Client: How does a binder cover a site that mixes leucine, valine and proline with arginines and glutamates, so that oily surface lies beside both kinds of charge? The target is a DUF3293 domain-containing protein from Acetobacteraceae, and the binder is a nanobody.

Target sequence: MTSPLVAAYRRSTYEAAGAAARIGRRSAAVDALLARLGVWEGGFVTAWNPYSRPMPRGWNDRMLARLRETARRLPLVEGKGGAKGWQERHLLVGGDPRRIAVLAHRFRQVAIVAVRRGQAARLVMLRPQCPSGNRSSDLNRL

Starting nanobody: QVQLVESGGGLVQPGRSLRLSCAASGYTSNIYLMAWYRQAPGKQRELVASIYRGGDTEYADSVKGRFTISRDNGKNTVYLQMNSLKPEDTAVYYCNVNGSDYWGQGTQVTVSS

Co-folded model of the target and the binder:
Amino acid sequence: MTSPLVAAYRRSTYEAAGAAARIGRRSAAVDALLARLGVWEGGFVTAWNPYSRPMPRGWNDRMLARLRETARRLPLVEGKGGAKGWQERHLLVGGDPRRIAVLAHRFRQVAIVAVRRGQAARLVMLRPQCPSGNRSSDLNRL
Amino acid sequence: QVQLVESGGGLVQPGRSLRLSCAASGYTSNIYLMAWYRQAPGKQRELVASIYRGGDTEYADSVKGRFTISRDNGKNTVYLQMNSLKPEDTAVYYCNVNGSDYWGQGTQVTVSS
Repeated sequence: MTSPLVAAYRRSTYEAAGAAARIGRRSAAVDALLARLGVWEGGFVTAWNPYSRPMPRGWNDRMLARLRETARRLPLVEGKGGAKGWQERHLLVGGDPRRIAVLAHRFRQVAIVAVRRGQAARLVMLRPQCPSGNRSSDLNRL
Repeated sequence: QVQLVESGGGLVQPGRSLRLSCAASGYTSNIYLMAWYRQAPGKQRELVASIYRGGDTEYADSVKGRFTISRDNGKNTVYLQMNSLKPEDTAVYYCNVNGSDYWGQGTQVTVSS
């Protein structure tokens, strides 16, 4: 589902504290927010709907609370991501996007939206997109 | 169980001052952004002022020069000093932390002669 999933991310708007990001676009508002948080970069991350599978609101909010606690020593503000017809609560977390991606992976997310002052927002996929090359049984024969 | 408790509202004459406070508890991370919103009868909730942990502030044009936002990071408490109050400042005032969906009951401010 990598192509439809990637397209869904690219259609989405990610926002926090009045600042909005879209993949492939620069945003002065996001740059200002990062500066006010005291960081050069960060990422939009969620714990809702692991592997893009819908979950009940209460479960999703509990997982987001766990993500928030895990990230509690990093700068963060509350946010959301979504498009026409759907929304997910997010956090904008300040810091190294590689570390934010590790957090997202622990919460069974497949991507984050990375941001850096002066740069276009970018999609960072956490799992390989290769359709057939990921079979572990093939690797075991080597 | 995030709790936001606003206080300090009341009925005052135009030109007088009030000081609002809000204590936040139960939030599981550091609070980087605190804000005051207000909602007047028949209107949408609007941002009044915001303050970041580093001290940067923003104000609605309608309150610049009259209102001052401040915070006590050690107590997770935000304040709004409201001077030169006008009837159009009449509203329920709400605080907010980190841009969250958590809201308290608010505190009523009524400015009337």

Consultant: It has to bury the oily parts without stranding polar groups. Every structure and outcome here is computed, with no assay behind it. Numbering runs sequentially along each chain, not by an antibody scheme.

At the start, the binder's CDR1 loop meets target L37, R68, R72, P75, L76 and E78. CDR2 faces target L33 and R36 on a helix, while CDR3 lies along the target strand from L76 to E78.

Client: What does Y27->S in CDR1 do?

Consultant: It is predicted to diminish binding. The tyrosine rests against target R68 and hydrogen-bonds to E78, whereas serine keeps no lasting contact, and binder S29 also loses target R72. Serine retains a hydroxyl but probably lacks the reach. The starting design remains the current lead.

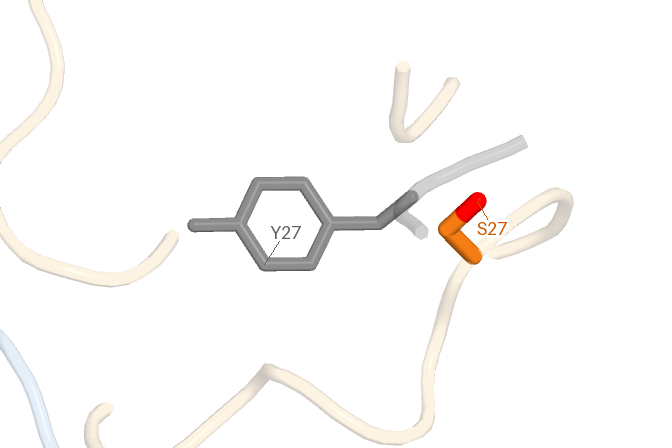
Y27->S, with the old binder laid onto the new pose and no target residue near enough to draw; close-ups show old side chains gray, new ones orange and target residues blue. Only one of the repeated predictions is pictured each time, with dashes for its possible hydrogen bonds; the text counts only contacts that most of the models share.

Client: And D56->S in CDR2?

Consultant: Predicted binding is essentially unchanged. Aspartate only grazes target R36, and serine settles against it, perhaps trading a loose charge attraction for a closer fit. The edit is not kept.

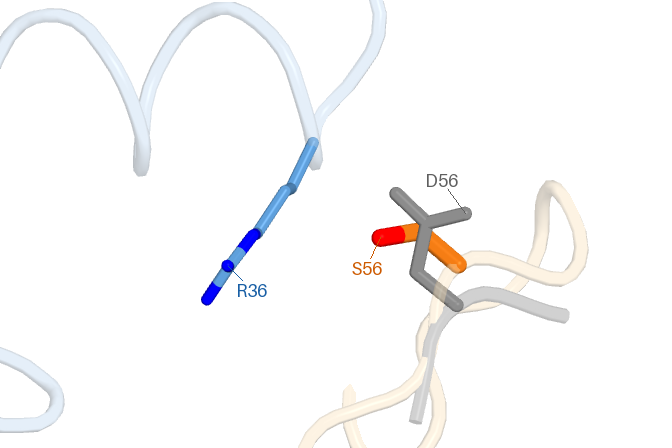
D56->S beside target R36.

Client: How about D101->N in CDR3?

Consultant: This variant outperforms the current lead in silico and replaces it. Aspartate hardly reaches target R89, while asparagine lies against it and forms a hydrogen bond. Despite arginine's positive charge, a neutral amide seems to sit better here than an acid.

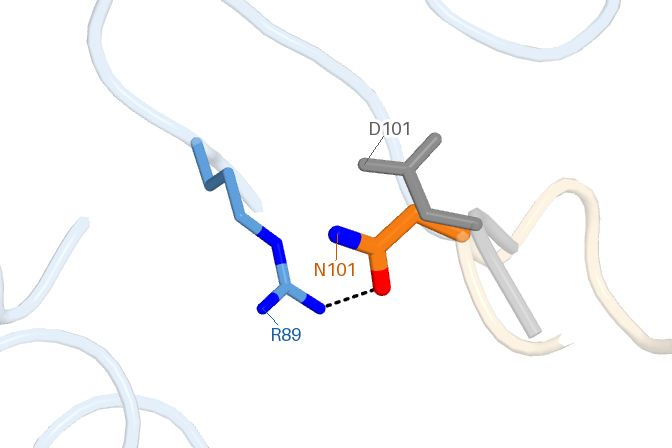
D101->N beside target R89.

Client: What follows from E58->D in CDR2?

Consultant: The edit is predicted to boost binding, so it joins N101 in the current lead. Both acids form a salt bridge with target R36. The shorter one may hold it with less flexibility, but the contacts don't settle the reason, especially as binder Y27 and T28 lose their packing against target E78 and E69, respectively.

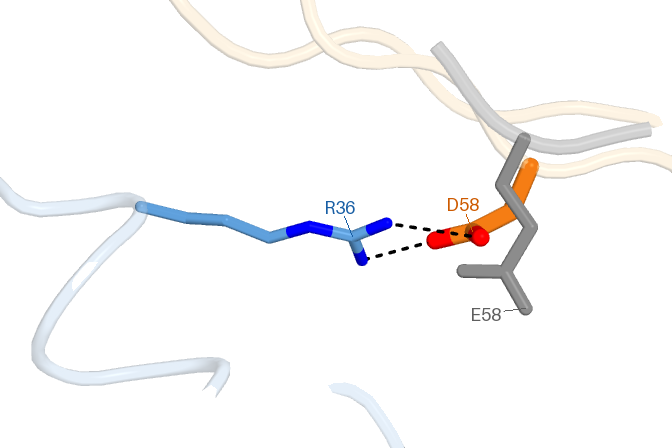
E58->D beside target R36.

Client: Suppose we combine Y32->R in CDR1 with S100->T and N101->D in CDR3?

Consultant: In silico, that underperforms by a wide margin. Binder R32 still covers target L37 and P75, and T100 still meets target E78. D101 forms salt bridges with target R57 and R89, but hydrogen bonds vanish between the binder's G99 backbone and target R89, and between binder Y102 and target R68. The acid is a suspect, given the earlier single edit, though the blame cannot be divided.

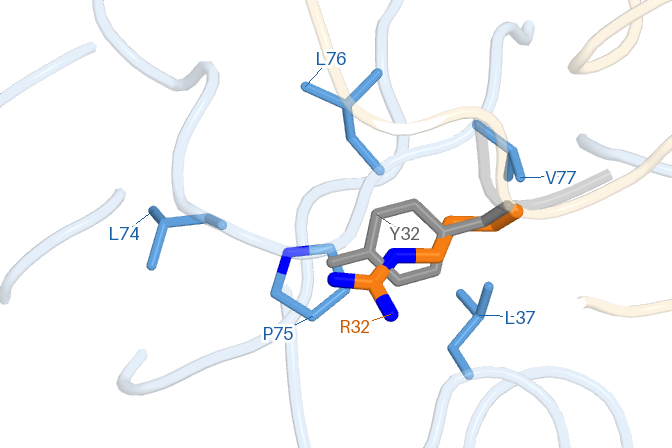
Y32->R among target L37, L74, P75, L76 and V77.

Client: What about Y32->A, D56->Y and D58->R?

Consultant: Together they are predicted to diminish binding. Alanine merely brushes the oily patch around target L37 and P75. In the current lead, binder D56 and D58 both form salt bridges with target R36; Y56 keeps only packing, and R58 brings a like charge close. Binder Y27 also loses target R68 and its hydrogen bond to E78. Repulsion and lost coverage plausibly outweigh the new contacts made by binder T28 and Y52.

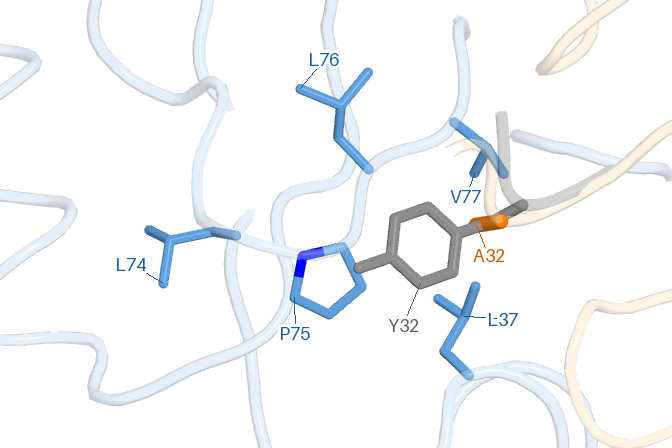
Y32->A near target L37, P75, L76 and V77.

Client: And the binder's own L33->Y, in CDR1?

Consultant: Predicted binding diminishes sharply. The leucine sits against target A17, and with tyrosine the binder has no reliable placement. The larger, more polar side chain may not fit that space.

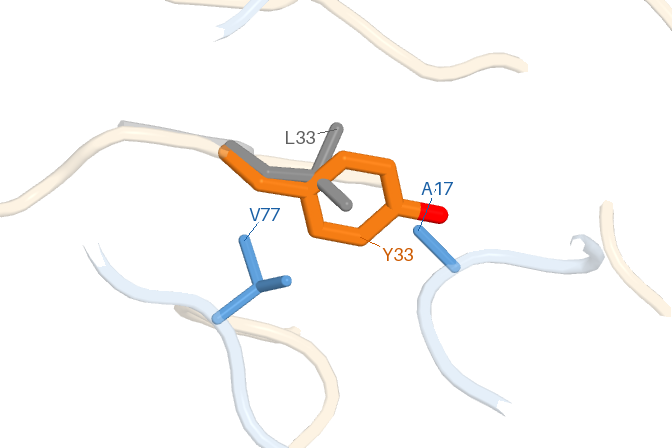
L33->Y near target A17 and V77, with the variant laid onto the earlier design's pose.

Client: Where do T28->D, D56->Y and N98->F take us?

Consultant: This variant badly underperforms in silico, and its pose is uncertain. In the current lead, binder T28 hydrogen-bonds to target R68, and D56 pairs with target R36. Binder N98, in CDR3, hydrogen-bonds to the backbone of target L76, rests on V77 and pairs backbone to backbone with E78. Phenylalanine has no amide to offer that strand, which could matter, but the other edits may contribute.

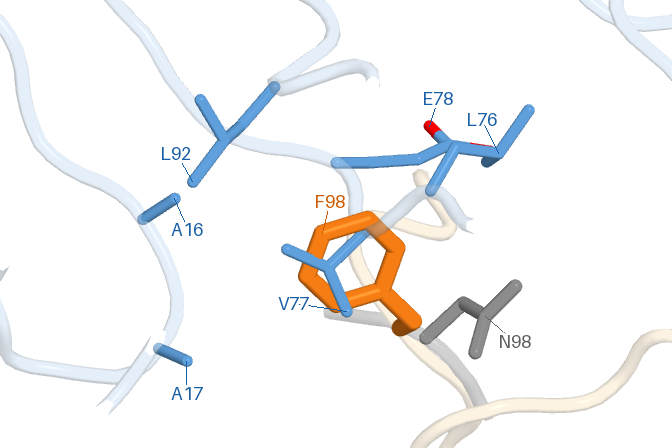
N98->F near target A17, L76, V77 and E78, with the variant laid onto the earlier design's pose.

Client: What happens with S100->P?

Consultant: It is predicted to diminish binding greatly. Serine lies against target E78, whereas proline finds no stable partner. Binder Y27 and N101 gain contacts with E78, but the G99 backbone loses its hydrogen bond to target R89, and D56 no longer packs against target R36. Proline restricts the backbone and lacks an amide hydrogen, so it may reshape CDR3.

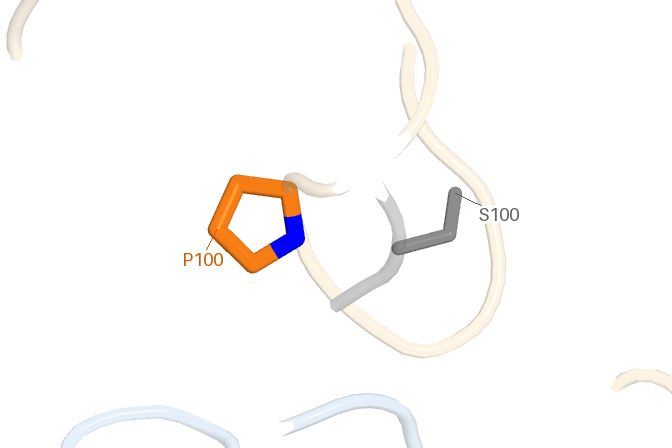
S100->P, with the old binder laid onto the new pose and no target residue near enough to draw.

Client: How do S29->D, Y32->L and Y102->L fare?

Consultant: They underperform heavily in silico. Beforehand, binder S29 touches target R72, Y32 covers target L37 and P75, and Y102 in CDR3 hydrogen-bonds to target R68. Leucine cannot make that bond, but no dependable pose emerges to show which edit matters.

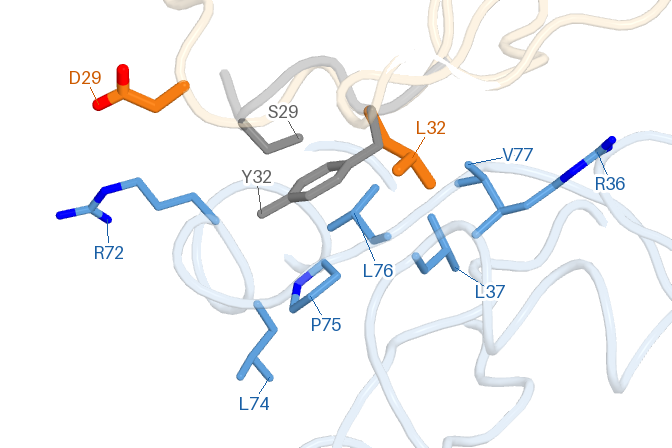
Y32->L and S29->D near target L37, R72, P75 and L76, with the variant laid onto the earlier design's pose.

Client: What about L33->A on the binder?

Consultant: A large drop in binding is predicted. Leucine's contact with target A17 gives way to an uncertain placement. Since tyrosine also fares poorly, this position seems to need a medium-sized hydrophobic side chain, whether to meet the target or to support the binder's loops.

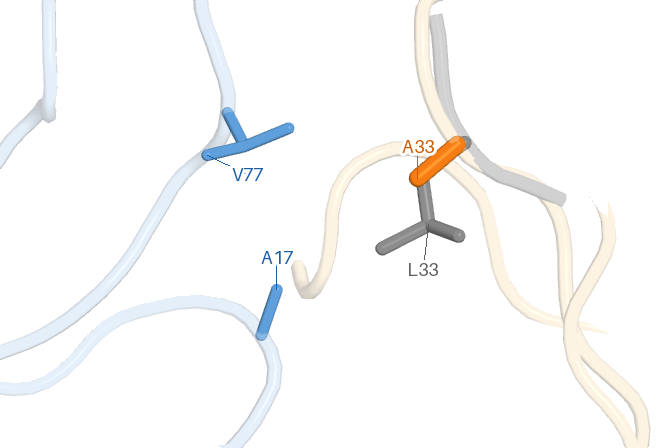
L33->A near target A17 and V77, with the variant laid onto the earlier design's pose.

Client: And D58->E, N98->Q and S100->T together?

Consultant: The variant greatly underperforms in silico, with no trustworthy pose. Each edit keeps similar chemistry but adds a carbon, where the current lead meets target R36, the L76 backbone and E78, respectively. Exact reach may matter, although only position 58 has a single edit to support that.

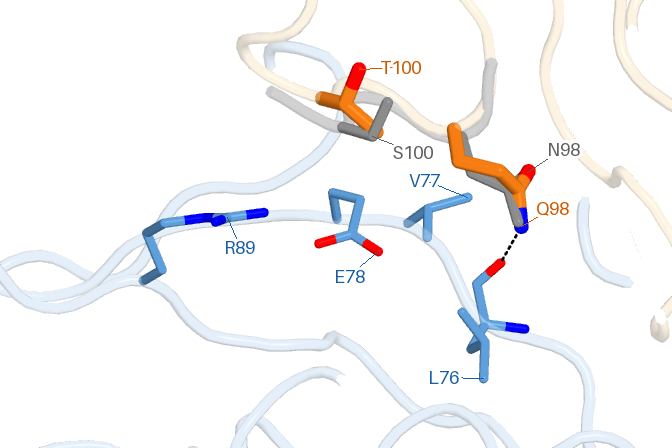
N98->Q and S100->T near target L76, V77, E78 and R89.

Client: What comes of L33->I, Y52->W and S100->R on the binder?

Consultant: The combination is predicted to diminish binding. In CDR2, tryptophan extends tyrosine's contact with target L33 and R36 to A17, L37 and V77. However, isoleucine only skims target A17, and R100, while still meeting target E78, puts positive charge beside R68. Binder T28 gains a hydrogen bond to target E69, but Y27 loses its hold on target R68 and E78, and N98 its bond to the target L76 backbone. The wider coverage apparently cannot offset these losses.

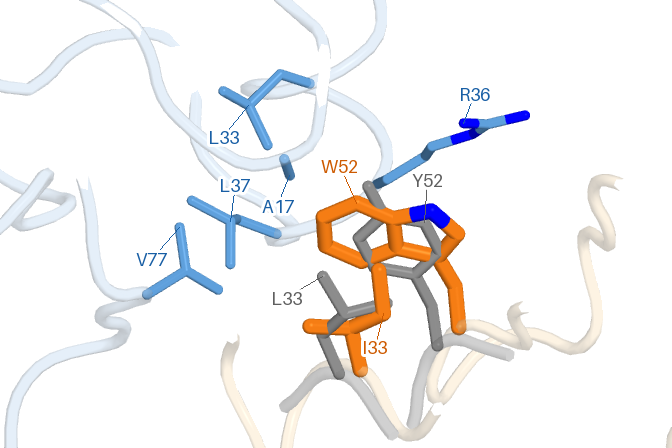
Y52->W and L33->I among target A17, L33, R36, L37 and V77.

Client: How about D56->N and T57->V in CDR2, with N101->D?

Consultant: Predicted binding diminishes steeply. Binder N56 stays against target R36 without the salt bridge, and V57 loses threonine's faint contact there. D101 forms a salt bridge with target R89, yet binder G99 and Y102 again lose their hydrogen bonds, and binder L33 leaves target A17. The repeated pattern casts suspicion on D101 without isolating it.

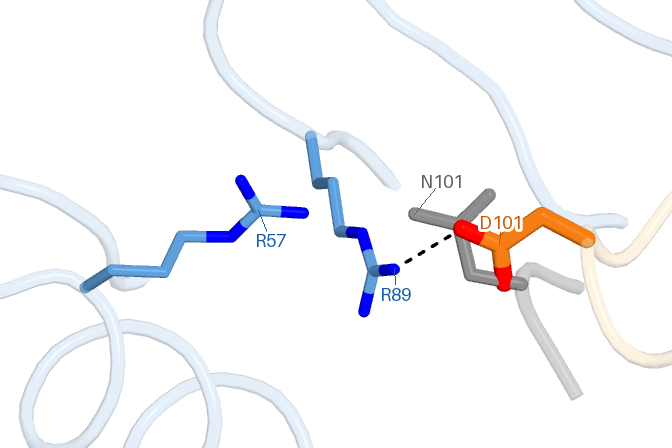
N101->D near target R57 and R89.

Client: And N30->S and Y32->Q in CDR1, with N101->F?

Consultant: This variant outperforms the current lead in silico, and its edits are kept. Binder S30 just grazes target R72, as asparagine does, and Q32 preserves the contact with target L37 and P75. F101 lies against target R89, where an aromatic ring could stack with arginine's flat, charged end. Binder Y27 regains packing on target E78, while G99 loses its bond to R89, so that bond looks dispensable. No single edit can take the credit.

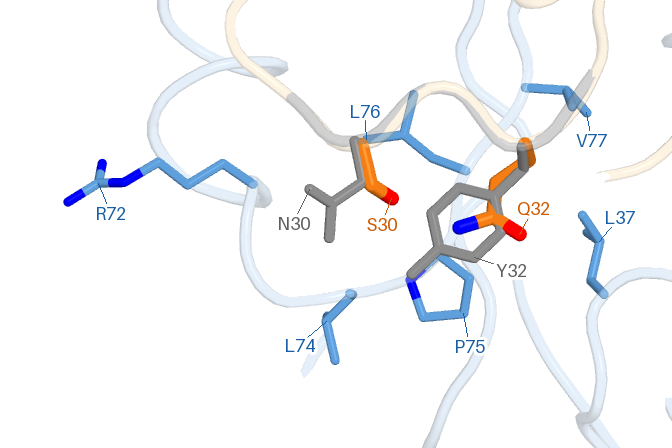
Y32->Q and N30->S near target L37, R72, P75 and L76.

Client: Which design is best overall?

Consultant: That last variant, which far outperforms the start in silico and has a confidently modelled interface. It carries N30->S, Y32->Q, E58->D and, by way of asparagine, D101->F.

Final nanobody: QVQLVESGGGLVQPGRSLRLSCAASGYTSSIQLMAWYRQAPGKQRELVASIYRGGDTDYADSVKGRFTISRDNGKNTVYLQMNSLKPEDTAVYYCNVNGSFYWGQGTQVTVSS

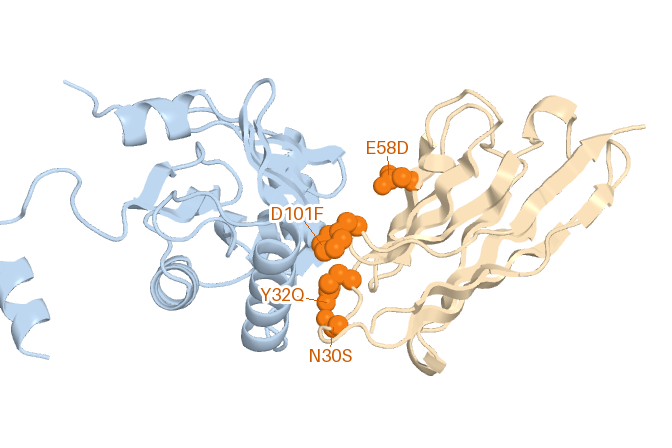
The whole final complex, with the target pale blue, the binder pale orange and side chains that differ from the start as orange spheres.

Client: So what does this target want from a binder?

Consultant: In CDR1, the predictions favor a long, hydrogen-bonding Y27 against target R68 and E78, leucine at 33 against target A17, and enough side chain at 32 to cover target L37 and P75, as glutamine or tyrosine does. In CDR2, they favor aspartate at 58 facing target R36, beside aromatic Y52 and a more tolerant position 56.

In CDR3, they favor a small S100 at target E78 and a neutral residue at 101, asparagine or phenylalanine, against target R89. The amide of N98 on the target strand and Y102 at target R68 look worth keeping, though neither is changed alone.

They disfavor shortening binder Y27 to serine, resizing binder L33, proline at 100 and aspartate at 101, even where it forms a salt bridge. More tentatively, since the evidence comes from combined edits, they disfavor positive charge beside target R36 or R68.